The target is a transcriptional regulator of the HxlR family, from Bacteroidota.

Target sequence: MKTNEYDTYSCPVGKTIGLISGRWKPIILYLIQHDINRFGLLQKRMPKISRKVLTEQLRDLENQGLIDREVRVSSYPQEVFYSLTEKGSSLRMLIDQIFNWGTVNILDEPSRKMAVDLLIDHH

Starting minibinder: GLSEEQLKELKEKGEKVYEKINKLENPSDTALDVMNFFLIGIEDALEDGEDAFDNTTKEEIKKYKEYFLKKYEDNEEIKKEVIKFFDLLLKYHQ

The structures here are computed rather than measured, so every effect on binding should be read as a prediction.

How do E15→V, L32→F and Y67→R change binding, given that the binder's E15 forms a salt bridge with target R51, L32 rests on target G40 and Q43, and Y67 grazes target Y76? They sharply erode predicted binding. The variant has no reliable placement on the target. Valine cannot pair with arginine, and phenylalanine may be too large for the space over G40, but the mutations cannot be judged separately.

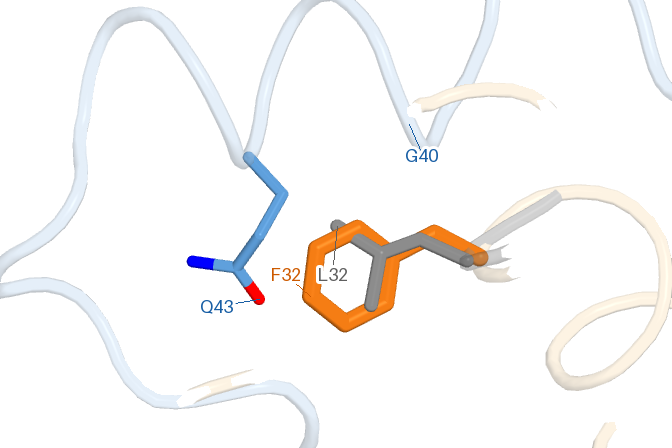
L32→F beside target G40 and Q43, with the variant overlaid on the earlier pose; the old side chain is gray, the new one orange and the target's residues blue. Throughout, dashed lines are the polar contacts of just the one model drawn; some don't hold up in repeat predictions, and the text doesn't count them.

The binder's L39 lies against target R51, while D54 and T56 make no lasting contact. What is the expected effect of L39→Y, D54→M and T56→A? They are expected to diminish binding. The tyrosine still meets R51 and the other two stay clear, but binder Y64 loses its hydrogen bond to the backbone of target Q78. The contacts do not reveal which mutation is responsible.

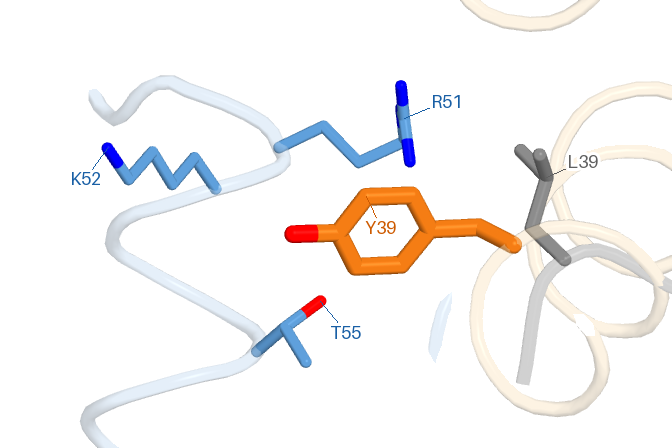
L39→Y with target R51, K52 and T55.

Could Y18→F, P27→H and K63→E strengthen binding? Binder Y18 touches target F39, Q43 and R51 and hydrogen-bonds to Q43; P27 skims target K44; K63 leans on target Y76 and bonds to it through its backbone. No, predicted binding falls. H27 reaches K44, E63 keeps its hold on Y76, and new hydrogen bonds form elsewhere. But F18, lacking the hydroxyl, lets go of Q43, and binder E47 parts from target R59. These losses may outweigh the gains.

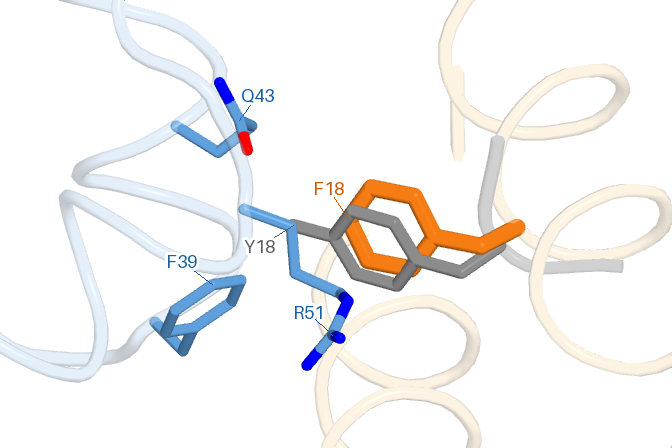
Y18→F with target F39, Q43 and R51.

What do P27→V and E60→D do to binding, when the binder's loop residue P27 only skims target K44 and E60 has no regular partner? They boost predicted binding, and this variant becomes the parent sequence. V27 makes a backbone hydrogen bond to K44, and D60 brushes target Y76. Replacing proline frees a backbone NH and loosens the loop, which may help, though the two mutations share the credit.

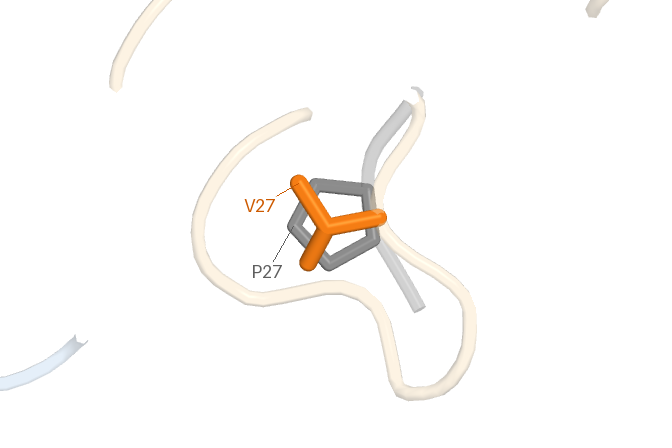
P27→V, with no target residue near enough to be drawn.

Binder I40 lightly touches target R51, T55 and R59, and binder E43 pairs with R51. What should we expect from I40→L and E43→F? A large loss of predicted binding, with no convincing pose. Isoleucine to leucine is a modest change, so suspicion falls on the phenylalanine, which replaces a negative charge facing a basic patch.

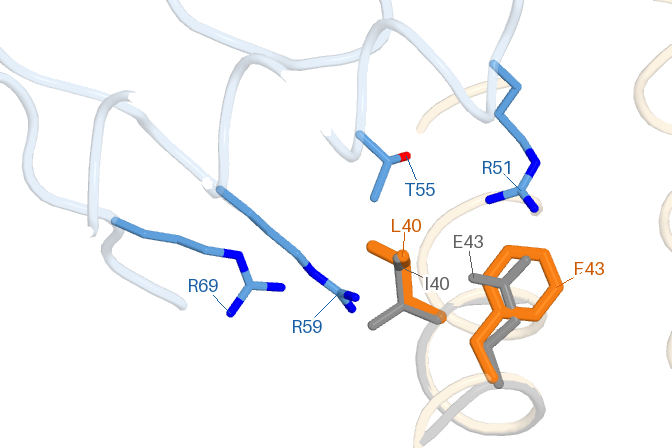
I40→L and E43→F, overlaid on the earlier pose, with target R51, T55, R59 and R69.

Could K11→E and F37→L improve binding, where binder K11 has no stable contact and F37 sits against target Q78? Yes, they likely do, and both join the parent sequence. E11 forms a salt bridge with target K52, while the smaller L37 still reaches Q78. Turning a positive charge negative near a target lysine is a plausible source of the gain, although the leucine may contribute too.

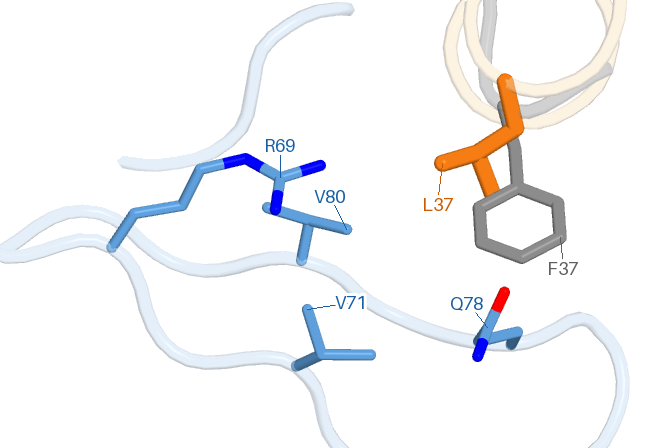
F37→L with target R69, V71, Q78 and V80.

Now binder L37 rests on target Q78, and binder D44 pairs with target R59. How do L37→E and D44→I change binding? They leave predicted binding about as it is, and neither is kept. E37 bridges to target R69 and touches P77. I44 loses contact, but binder E47 picks up R59. It looks like an even trade, with one acid covering for another.

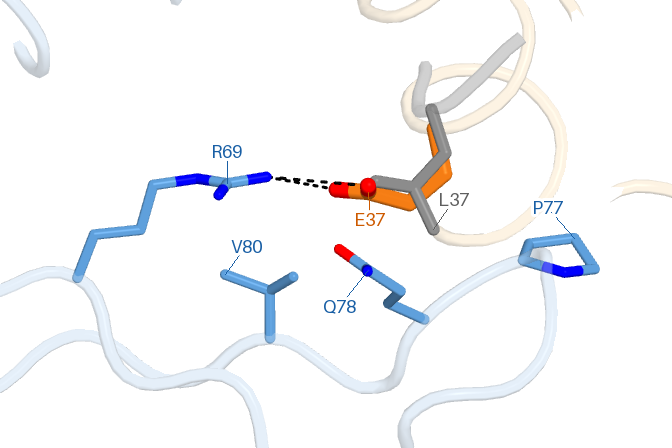
L37→E with target R69, P77, Q78 and V80.

What is the expected effect of E43→K and Y67→L, given binder E43's salt bridge to target R51 and Y67's faint contact with target Y76? They are expected to weaken binding. Neither new residue holds on to the target, and binder E11 loses target K52 as well. A lysine facing R51 and K52 probably brings repulsion where there was attraction.

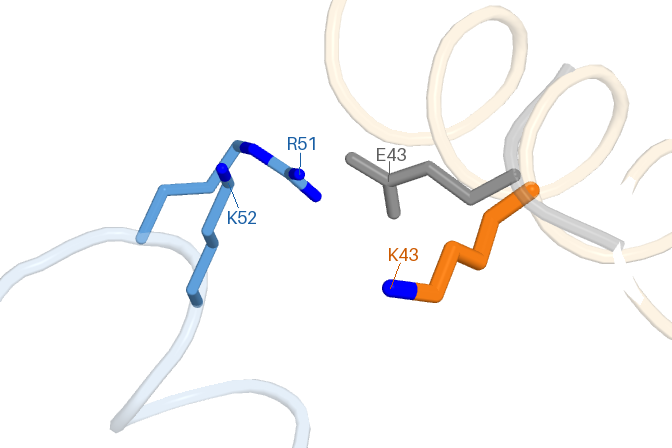
E43→K with target R51 and K52.

Binder D33 pairs with target R38 and hydrogen-bonds to the backbone of target F39 and G40; binder N36 touches F39 and R51 and hydrogen-bonds to R51. Could D33→L and N36→L tighten binding? No, predicted binding drops steeply, and no dependable pose emerges. Leucine resembles both residues in shape but cannot make their side-chain bonds, so polar groups on the target would probably be covered without partners.

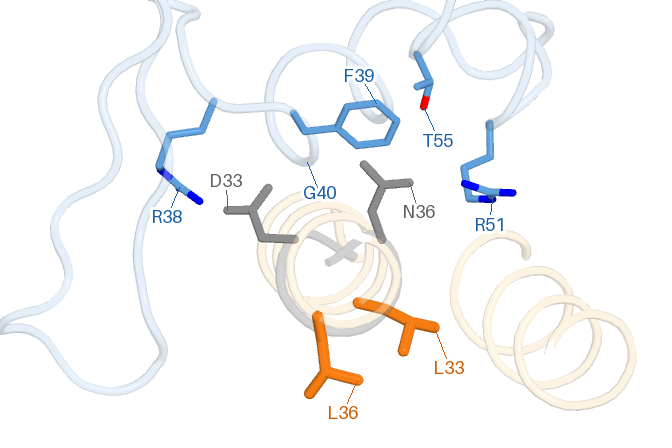
N36→L and D33→L, overlaid on the earlier pose, with target R38, F39, G40, R51 and T55.

How does binding respond to D33→W and V34→A, which replace that same aspartate and a binder valine lying on target P77? Predicted binding stays roughly level, and the parent sequence stands. A34 loses contact, while W33 spreads over target F39, R69 and V80. Target K44 now bonds to the backbone of binder N22 and L24 instead of V27. The broad ring and these shifts apparently make up for the lost polar bonds, so aspartate is not the only workable choice here.

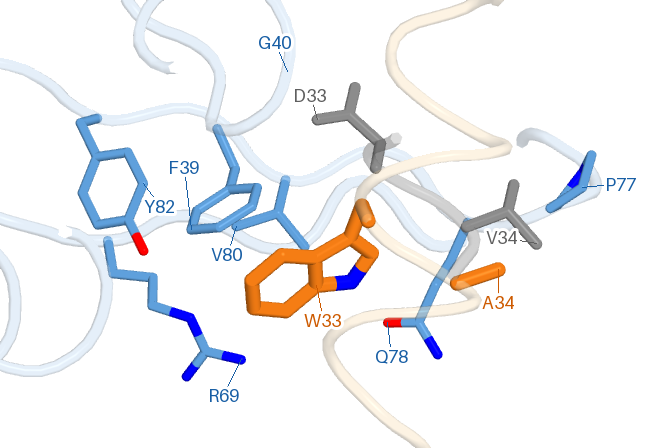
D33→W and V34→A with target F39, G40, R69, P77, Q78, V80 and Y82.

Binder E11 pairs with target K52, and E15 both lies along and pairs with target R51. What effect should E11→D and E15→P have? They are expected to reduce binding. D11 loses its partner, P15 hardly reaches R51, and the binder's grip on target K44 loosens. Aspartate may be too short despite keeping the charge, while proline removes a charge and may distort the first helix.

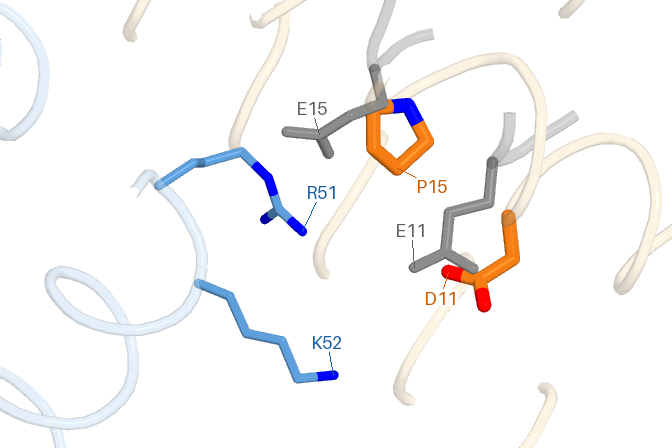
E15→P and E11→D with target R51 and K52.

Could E15→N and L39→D raise affinity, when binder E15 pairs with target R51 and binder L39 rests against the same arginine? No, predicted affinity falls a long way. D39 does form a salt bridge with R51, but N15 scarcely touches it, and binder N36 loses it altogether. Binder V34 also leaves target P77. Even with new contacts to target R69, one added bridge seems unable to replace the arrangement around R51.

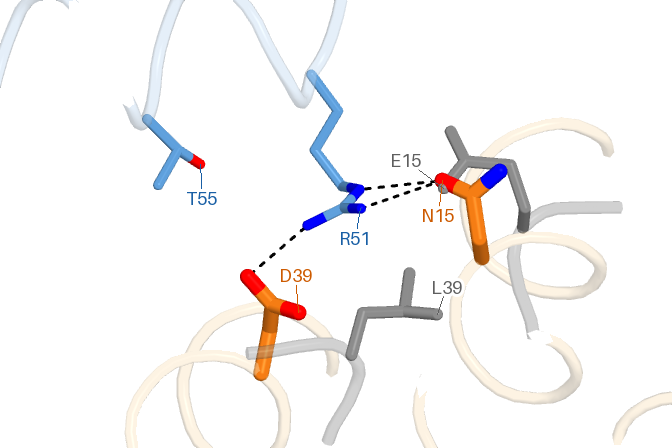
L39→D and E15→N with target R51 and T55.

Binder D33 holds target R38 and the backbone of F39 and G40, and binder Y64 lies on target Y76 and P77. How do D33→P and Y64→W change binding? They severely erode predicted binding, leaving no trustworthy pose. Proline offers neither aspartate's bonds nor a broad surface, and may kink the second helix. The larger ring at 64 could add crowding.

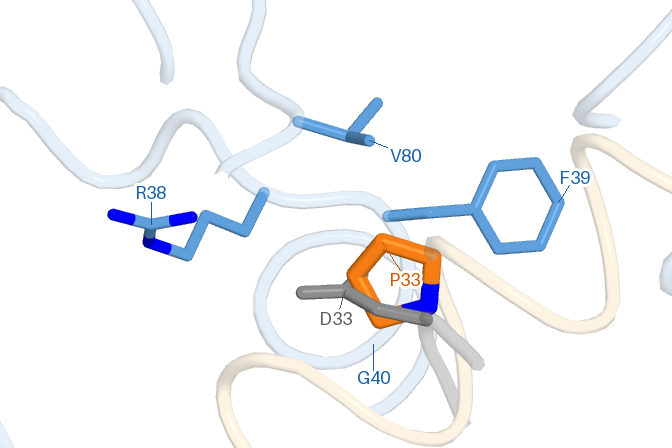
D33→P with target R38, F39, G40 and V80.

What is the expected effect of L32→F and Y64→K, where binder L32 covers target G40 and Q43 and Y64 covers target Y76 and P77? Binding is expected to fall sharply. F32 keeps only G40; K64 hydrogen-bonds to target Y76 and Q78 but gives up P77. Binder D33 also loses its bond to the backbone of target F39. Both variants with F32 fare badly, which suggests the ring pries this region apart, though it never appears alone.

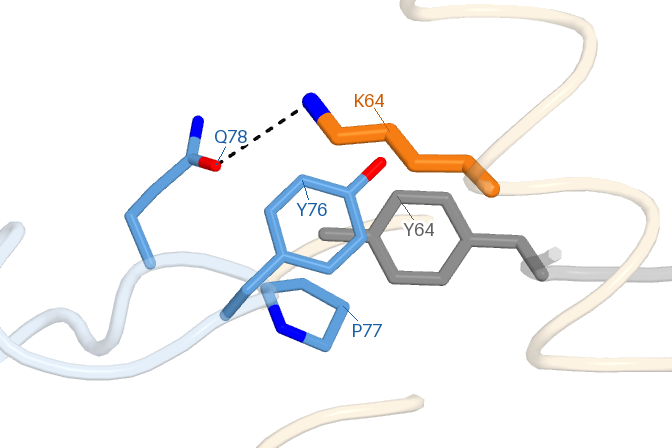
Y64→K with target Y76, P77 and Q78.

Binder V27 touches target K44 and bonds to it through the backbone, and T30 sits on target P77. Could V27→T and T30→D boost binding? No, they likely reduce it. T27 preserves both contacts with K44, and D30 trades P77 for a salt bridge with target R38. Binder D29 and D33 already serve that arginine, so another acid may add little while crowding like charges.

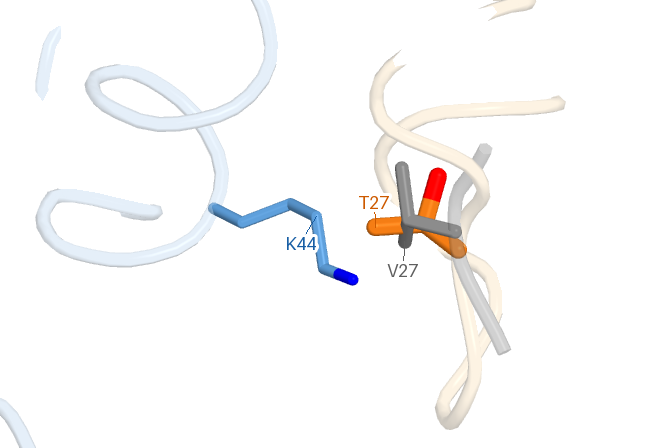
V27→T with target K44.

What happens with L39→M and E43→L, given that binder L39 lies against target R51 and binder E43 pairs with it? Predicted binding suffers badly. M39 stays on R51, but L43 touches target R59 instead. Salt bridges to target K52 and K44 vanish while contacts appear at target R69 and V71, as though the binder has slid. Every variant replacing E43 has lost ground, which points to the acid, although other mutations always accompany the change.

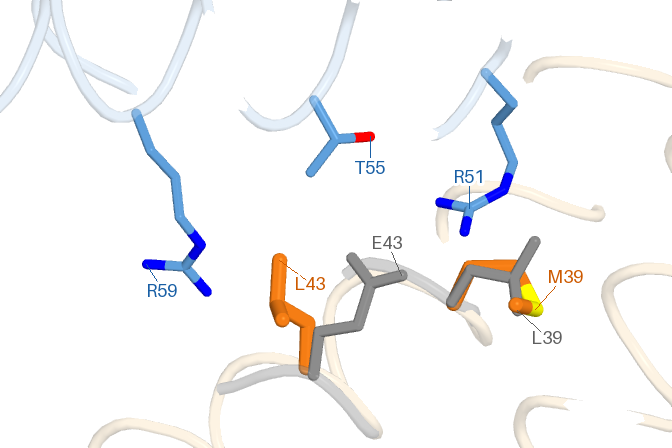
E43→L and L39→M with target R51, T55 and R59, the earlier binder overlaid on the new pose.

Binder I40 touches target T55, Y64 lies on target Y76 and P77, and Y67 grazes Y76. What should we expect from I40→E, Y64→M and Y67→F? They are expected to enhance binding, and all three enter the parent sequence. E40 forms a salt bridge with target R69, M64 keeps both of the tyrosine's partners, and F67 makes no lasting contact. Binder T56 now meets Y76 too. Pairing another arginine while preserving nonpolar contact probably helps, but no mutation is isolated.

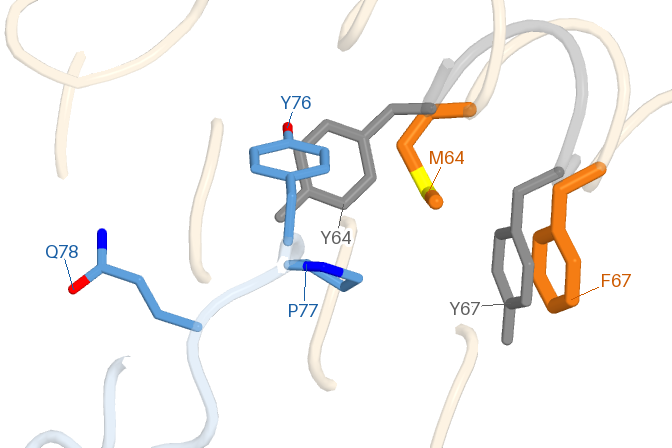
Y64→M and Y67→F with target Y76, P77 and Q78.

Could D29→N and D60→Y strengthen binding? Binder D29 pairs with target R38 and K44 while resting on G40 and L41, and D60 touches target Y76. No, predicted binding declines. N29 still fits against G40 and L41 but loses both salt bridges. Y60 hydrogen-bonds to the backbone of target Q78, and neither it nor binder T56 holds Y76. Since asparagine is so close to aspartate in shape, the missing charge is a likely cost.

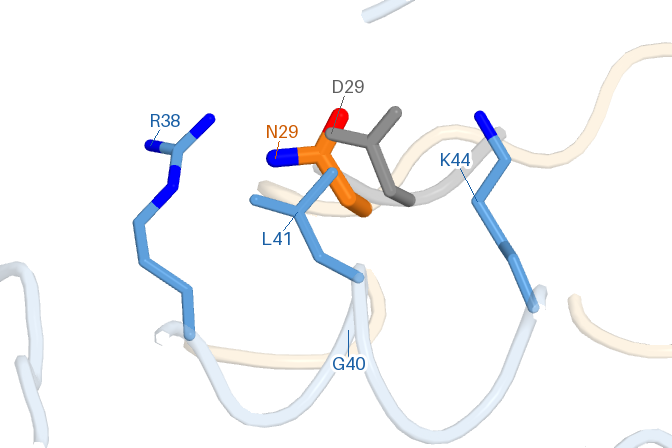
D29→N with target R38, G40, L41 and K44.

Binder V27 leans on and bonds to target K44, while L37 lightly touches target P77, Q78 and V80. How do V27→P and L37→E change binding? They erode predicted binding. P27 keeps the backbone bond but no longer leans on K44, which gains a hydrogen bond from binder N26. E37 pairs with target R69. Proline can evidently make that backbone bond, so valine's advantage may lie in its fit; E37 may also compete with binder E40 for R69.

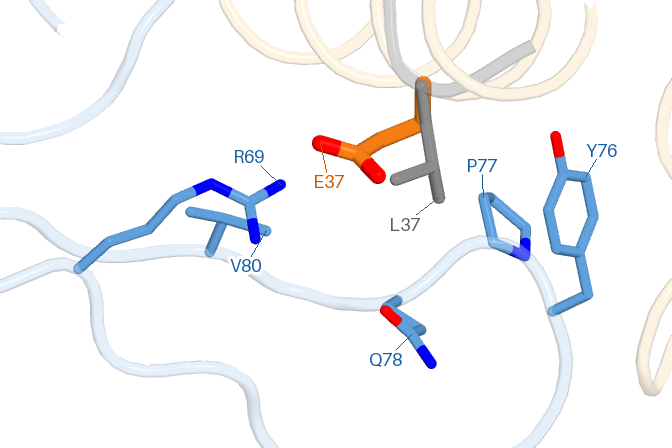
L37→E with target R69, Y76, P77, Q78 and V80.

The best design overall carries K11→E, P27→V, F37→L, I40→E, E60→D, Y64→M and Y67→F. It is predicted to bind far better than the starting minibinder, with a confidently modelled interface.

Final sequence: GLSEEQLKELEEKGEKVYEKINKLENVSDTALDVMNLFLEGIEDALEDGEDAFDNTTKEDIKKMKEFFLKKYEDNEEIKKEVIKFFDLLLKYHQ

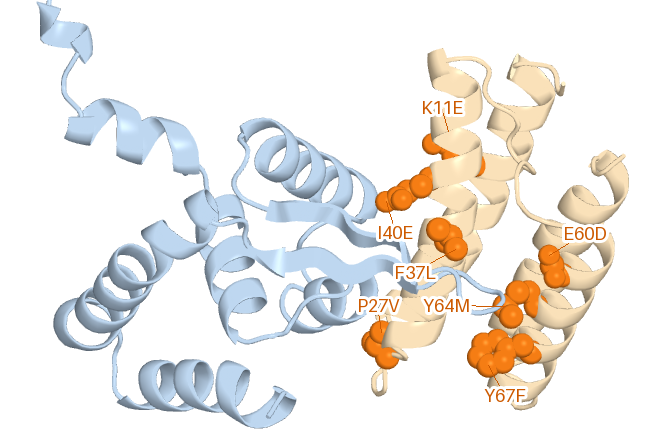
The final complex, with the target pale blue, the binder pale orange and the side chains that differ from the start as orange spheres.

So what does this target want? The predictions favor a binder with well-placed acids facing its basic surface. Target R51 is central, paired with binder E15 and E43 and enclosed by Y18, N36 and L39. Binder D29 and D33 meet target R38, with D29 also reaching K44 and D33 the backbone of F39 and G40. Farther out, binder E11 pairs with target K52, E40 with R69, and D44 and E47 with R59.

Between the charges, the predictions favor a close fit: binder Y18 with its hydroxyl on target Q43, valine at 27 against target K44, leucine at 32 over target G40, and V34 and a nonpolar residue such as M64 against the target's Y76 and P77 loop.

They argue against removing the acids at binder positions 15, 29 and 43, putting proline in the contacting helices, enlarging L32, or placing leucines at 33 and 36, although tryptophan at 33 is tolerated alongside A34. Extra acids aimed at an arginine that already has a partner bring no predicted gain. Because the mutations always come in groups, each preference for a single position remains an inference.